A methionine, set in a short loop between two helices, marks this site on the target, an antitoxin (possibly just one domain of it). The binder is an antibody Fv. All structures here are modelled, and every gain or loss in binding is a prediction, not a measurement.

Target sequence: MTKQRYGRPSTGQKGNNRPTVVISRENYDEVDNLSLGTGMSRSAIIDYFISEGLKRARIEEVVIKTKRLVLED

Starting design: VH: EVKLLESGPGLVAPSESLSITCTISGFSITDNDVSWIRQPPGKGLEWLGVIWSDGNTYFNSLFKSRLSITRDNSKSQVFLEMDSLQTDDTAMYYCAKLFSDDDKDYWGQGTSVTVSS VL: EIVMTQSPKFMSTSIGDRVNITCKATQNILGFITWYQQKPGQSPQALIFLASRRFTGVPARFTGSGSGTDFTLTINNVKSEDLADYFCLQFYSPEKTFGSGTKLEIK

Folding the sequences together gives this model.
Amino acid sequence: MTKQRYGRPSTGQKGNNRPTVVISRENYDEVDNLSLGTGMSRSAIIDYFISEGLKRARIEEVVIKTKRLVLED
Amino acid sequence: EVKLLESGPGLVAPSESLSITCTISGFSITDNDVSWIRQPPGKGLEWLGVIWSDGNTYFNSLFKSRLSITRDNSKSQVFLEMDSLQTDDTAMYYCAKLFSDDDKDYWGQGTSVTVSS
Amino acid sequence: EIVMTQSPKFMSTSIGDRVNITCKATQNILGFITWYQQKPGQSPQALIFLASRRFTGVPARFTGSGSGTDFTLTINNVKSEDLADYFCLQFYSPEKTFGSGTKLEIK
């Protein structure tokens, strides 16, 4: 079990102490334009695109033959 | 509780101007956008325009020469003005907080405006 | 201006049926579309946002699908209370546009 220092919804960091990530300026500008057009916050636009991208992500099994490597299981 | 309530003149003569007031409680008009939509009797919805949280406006291109949207932040009121009314401007007029980030939009009950001699 | 072409204009259906209502946009709007229900004498009420997400309290029999230019609202297991007009709204651009509407009648 990983310890949860910020807990589930009832504990942990809030407001300005939340972890953040960095995105490219180019993507930020696109998100900003969509935010202005749609009226959604930039965070909501980013979350929307992540959700849409994850829907397209698929896990495929690929069989690779090599002279050295045999994984049967 | 979110509430929007439109108040308008009911009857307007052709070529005259329309003024409608949207009185809002339950959210801040300086933190949210407020849109105006109309619906002619028996017909579809027409988006008219918006006043953004920062006070700037954007209008439907077909109506922009006749429309003005303003607000009074201290009274939590948004105003729609429309000039040069014709009989085909007869409609139910709504103000609304359309979806942006939460999981609902909110509409007023609408106010009926009839343009007739 | 982005035009939303909605079809059909009218539909008559029976309780228990499945109904599809479509909106086609004149340009790519990604998934920035809302679906509305307007019961007789009432203001519109939102059903679906971001093409496929239900607003809180909307029955699961209402589903939305599509992306880009083609969008569908599906009503499964139609009930008598579903008698209403239905509209799509694109909110991709600052100038919002509604579809022309679909009147759903229950036989």

Binder residues carry H: or L: for the heavy or light chain, numbered sequentially along each; target residues have no prefix. Each variant is made from, and compared with, the working design, the best so far.

Q: In CDR-H3, H:D101 rests against M40 and S41 and hydrogen-bonds to S41, including its backbone. What does H:D101→N do?

A: It is predicted to be harmless but no help, so the starting design stays. Asparagine keeps the same contacts, suggesting that they need no negative charge.

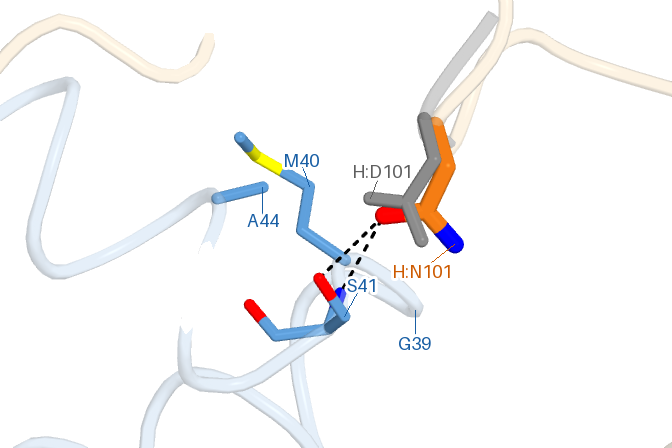
H:D101→N beside G39, M40, S41 and A44, with the old side chain gray, the new one orange and target residues blue. Dashes in these pictures mark polar contacts in a single prediction; the description keeps to bonds found in a majority of the models.

Q: Next door, H:S100 only grazes G39 and M40. How does H:S100→G fare?

A: Predicted affinity is lower, and the change is dropped. Glycine brushes R8 and M40, while H:D101 stops packing against M40 and S41, and L:F32 leaves I45. The added flexibility may unsettle CDR-H3.

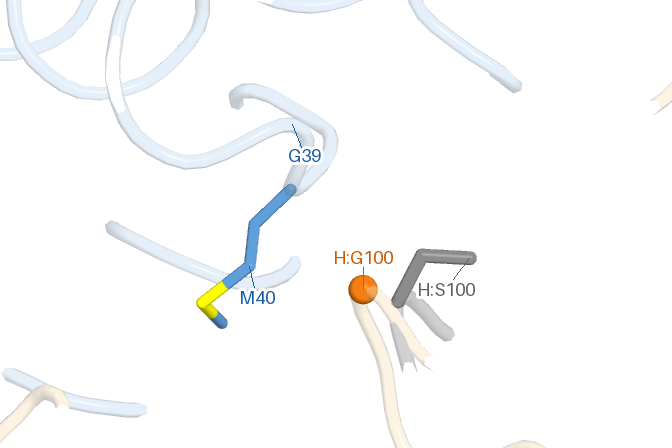
H:S100→G near G39 and M40.

Q: The backbone of L:G31 in CDR-L1 hydrogen-bonds to Y48, and L:Y92 in CDR-L3 leans on L34. What follows from L:G31→M/L:Y92→Q?

A: The pair is predicted to diminish binding sharply and is discarded. The model cannot place this variant reliably. Methionine may crowd Y48, or glutamine may cover L34 poorly; either could be responsible.

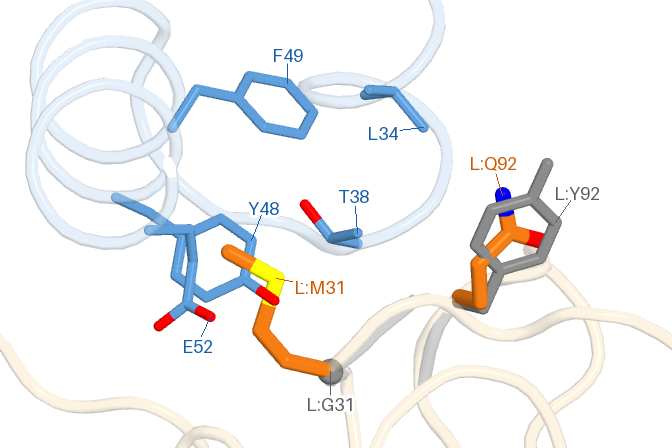
L:G31→M/L:Y92→Q with L34, T38, Y48, F49 and E52.

Q: L:S93 in CDR-L3 makes faint contact with G37. What about L:S93→L?

A: The score is essentially level, so serine stays. Leucine also just skims G37, apparently finding nothing to bury its larger side chain against.

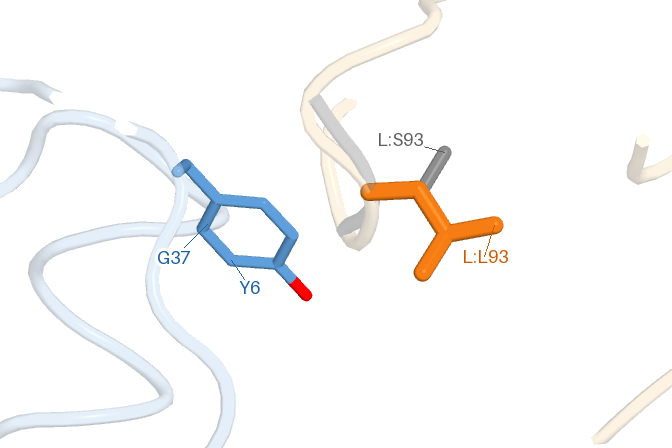
L:S93→L near Y6 and G37.

Q: H:D101 still bonds to S41, and L:L30 in CDR-L1 lies against F49. What comes of H:D101→N/L:L30→F?

A: This is predicted to boost binding and becomes the working design. H:N101 bonds to the backbone of G39 and S41 and still meets M40. L:F30 sits against F49, which L:F32 now also reaches, and H:S100 settles onto G39. Since asparagine alone was neutral, the aromatic grouping around F49 is the likelier cause, though the changes may cooperate.

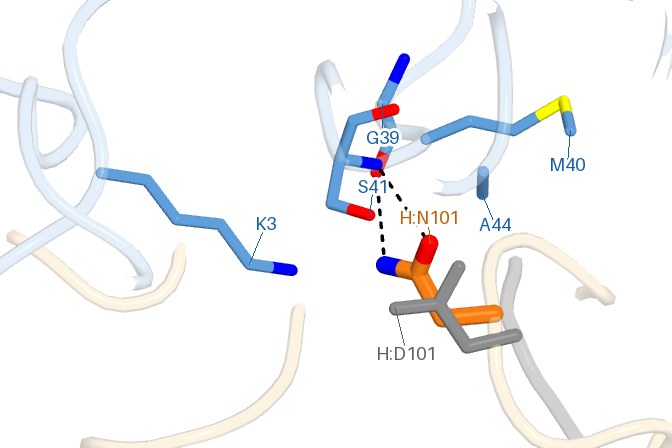
H:D101→N, one change of the pair, with G39, M40, S41 and A44.

Q: L:K96 in CDR-L3 hydrogen-bonds to the backbone of G37. How does L:K96→L compare?

A: Predicted affinity is far lower, so lysine is retained. No dependable pose emerges. G37 lies at a helix end where backbone carbonyls tend to be exposed, and leucine has no donor to offer them.

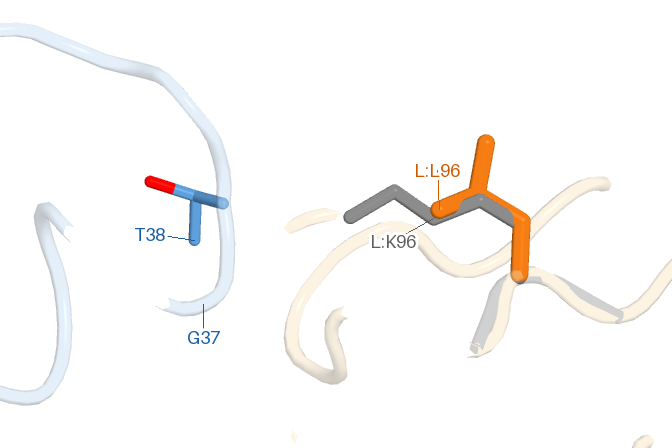
L:K96→L beside G37 and T38.

Q: L:L50 in CDR-L2 nestles against M40 and Y48. What is the effect of L:L50→R?

A: It is predicted to be very harmful and is rejected. The binding mode becomes uncertain, probably because a long, charged side chain suits this hydrophobic patch badly.

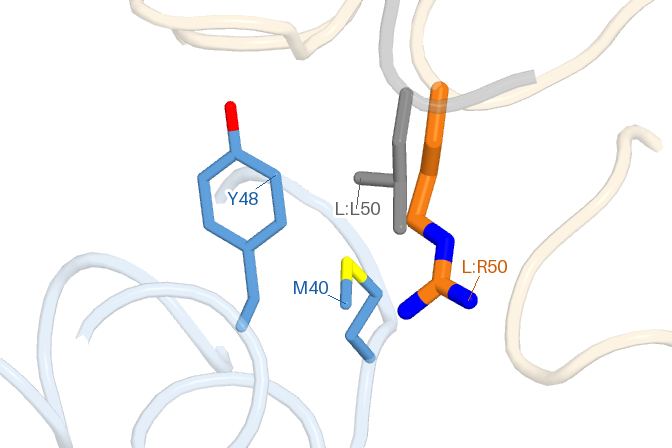
L:L50→R with M40 and Y48.

Q: H:N101 contacts M40 and bonds to the backbone of G39 and S41, while L:F30 meets F49. Where does H:N101→P/L:F30→M lead?

A: The variant is inferior by the score and is set aside. Proline keeps no consistent contact, while methionine reaches L34 and F49. The pose moves, adding contacts with Q4, Y6 and Y48, but H:S100 loses G39 and L:F32 loses I45. Proline may distort CDR-H3, or the missing ring at L:30 may matter.

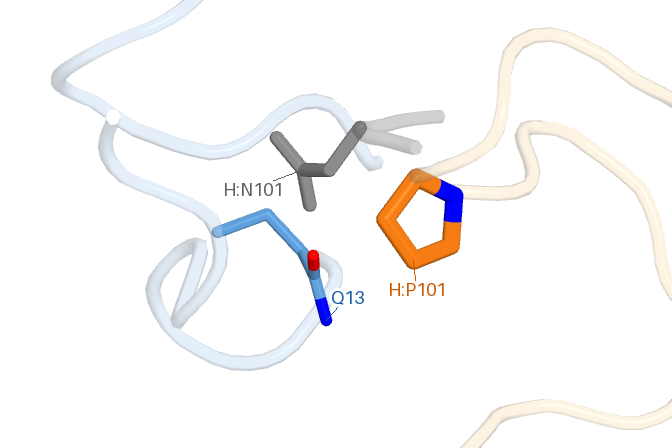
H:N101→P, one change of the pair, with Q13.

Q: H:D33 in CDR-H1 has only a glancing contact with K3. What happens with H:D33→N?

A: Predicted affinity is higher, and the change is carried forward. Asparagine merely brushes G39, but the pose shifts and H:W52 comes to rest on L36 and G39. Removing a negative charge may let the heavy chain approach the backbone carbonyls there.

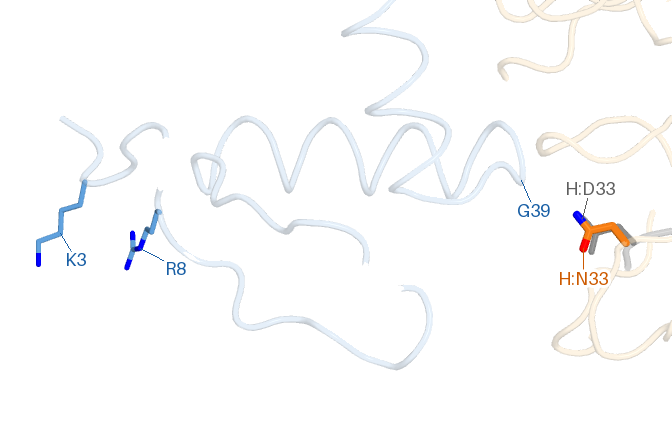
H:D33→N near K3, R8 and G39.

Q: L:P94 in CDR-L3 presses against G37. How does L:P94→A turn out?

A: Predicted binding is about unchanged, and proline stays. Alanine, which has the backbone NH that proline lacks, forms a main-chain hydrogen bond with G37, while H:N101 loses a bond to S41. The gain and loss may cancel.

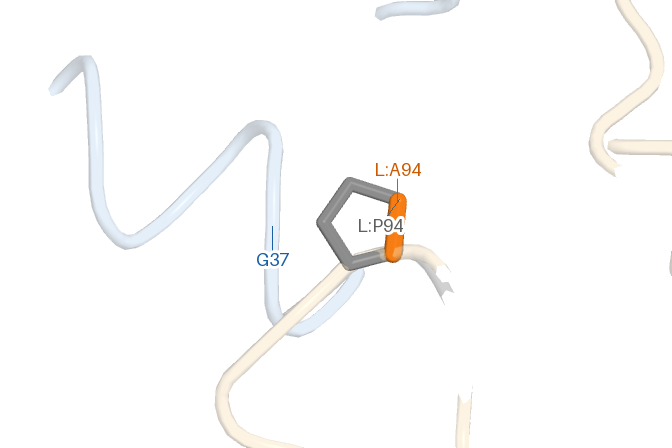
L:P94→A beside G37.

Q: H:W52 in CDR-H2 covers L36 and G39, and L:F91 in CDR-L3 touches T38 and M40. What results from H:W52→R/L:F91→I?

A: The pair is superior by the score and becomes the working design. H:R52 hydrogen-bonds to the backbone of L36 and G37, while L:I91 only skims G37, T38 and M40. H:N33 gains a bond to the G39 backbone, L:Y92 makes a main-chain bond with T38, and H:F99 gains contact with M40. Arginine plausibly caps the helix end, and the smaller isoleucine may allow a closer fit, but neither is tested alone.

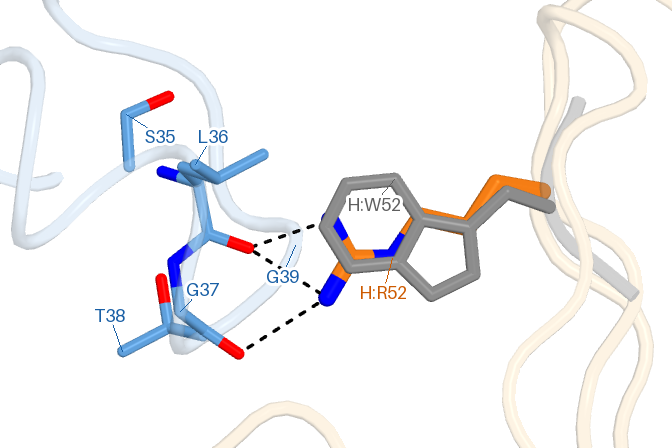
H:W52→R, one change of the pair, with S35, L36, G37, T38 and G39.

Q: L:F32 in CDR-L1 spans T38, M40, I45, Y48 and F49, whereas L:R53 in CDR-L2 lightly touches Y48, S51 and E52. What does L:F32→L/L:R53→T bring?

A: Predicted affinity falls steeply, and neither change is kept. Leucine holds only Y48, threonine has no lasting contact, and L:L50 comes away from M40. An underfilled hydrophobic pocket seems likely, though losing arginine could contribute.

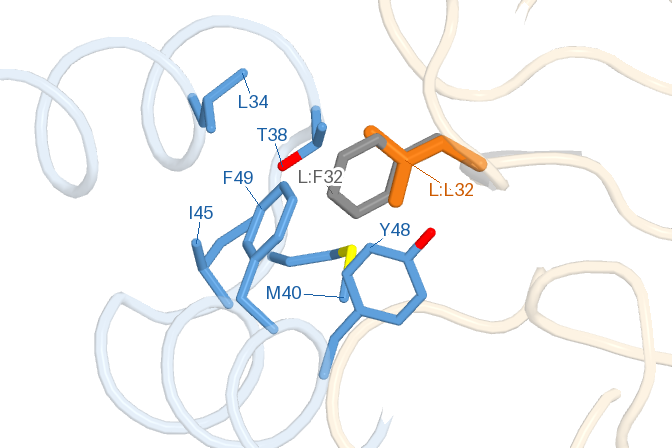
L:F32→L, one change of the pair, amid T38, M40, I45, Y48 and F49.

Q: H:N33 bonds to the G39 backbone, and H:F99 in CDR-H3 lies on M40. How does H:N33→S/H:F99→G do?

A: It is predicted to diminish binding, so the working design stands. Neither new residue engages the target consistently, and H:N101 loses its hold on M40 and S41. Both replacements are probably too short, but their effects cannot be separated.

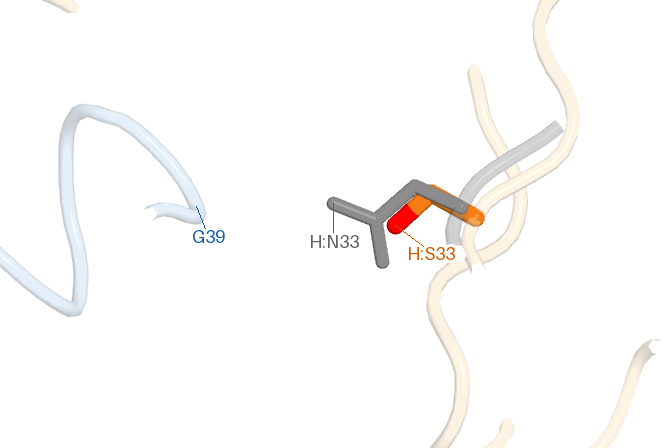
H:N33→S, one change of the pair, near G39.

Q: L:F32 fills the space among T38, M40, I45, Y48 and F49, and L:S93 grazes G37. What about L:F32→L/L:S93→R?

A: This variant is far inferior by the score and is dropped. Leucine keeps only T38, arginine hardly reaches G37, and H:N33 loses its bond to G39. Both variants carrying L:F32→L fare badly, which points to the lost ring, although that change is never made alone.

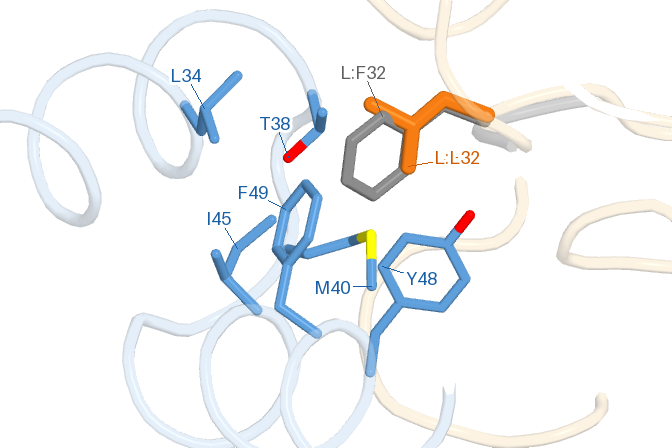
L:F32→L, one change of the pair, with L34, T38, M40, I45, Y48 and F49.

Q: H:N101 now lies against M40 and S41 and hydrogen-bonds to S41. What is the result of H:N101→G?

A: It is predicted to be neutral, and asparagine stays. Glycine only brushes M40 and A44, so the bonds to S41 appear dispensable here. The earlier setback with proline therefore more likely reflects its rigidity or the accompanying L:F30→M.

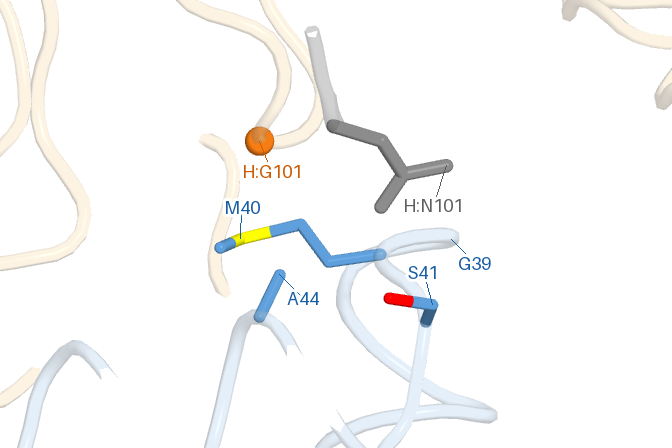
H:N101→G near G39, M40, S41 and A44.

The best design overall carries H:D33→N/H:W52→R/H:D101→N/L:L30→F/L:F91→I. It is predicted to bind far better than the start, with moderate confidence in the modelled interface.

Final design: VH: EVKLLESGPGLVAPSESLSITCTISGFSITDNNVSWIRQPPGKGLEWLGVIRSDGNTYFNSLFKSRLSITRDNSKSQVFLEMDSLQTDDTAMYYCAKLFSNDDKDYWGQGTSVTVSS VL: EIVMTQSPKFMSTSIGDRVNITCKATQNIFGFITWYQQKPGQSPQALIFLASRRFTGVPARFTGSGSGTDFTLTINNVKSEDLADYFCLQIYSPEKTFGSGTKLEIK

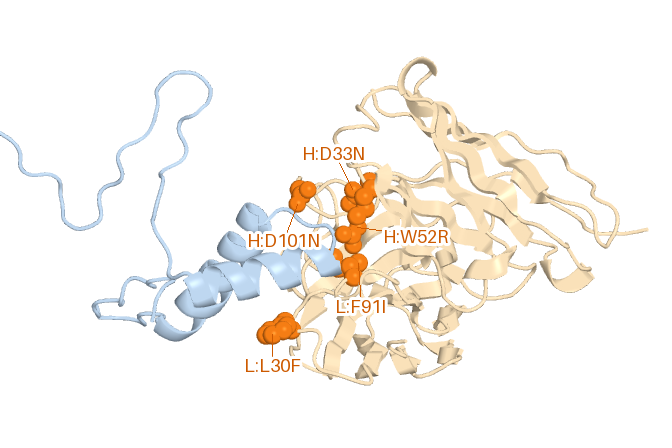
The whole final complex, with the target pale blue, the binder pale orange and side chains that differ from the start as orange spheres.

The predictions favor a binder that covers the hydrophobic face formed by M40, I45, Y48 and F49. That means an aromatic ring at L:32 and a nonpolar side chain at L:50, probably supported by phenylalanines at L:30 and H:99. They also favor hydrogen-bond donors facing the backbone from L36 to G39: lysine at L:96, asparagine in place of aspartate at H:33, and arginine at H:52, the last tested only together with isoleucine at L:91.

There is room for leucine at L:93, alanine at L:94 and glycine at H:101, with no predicted gain. The predictions argue against arginine at L:50, leucine at L:96 and glycine at H:100. Paired changes also counsel against shrinking L:F32 or H:F99, shortening H:N33, putting proline at H:101, or replacing L:G31 and L:Y92 together.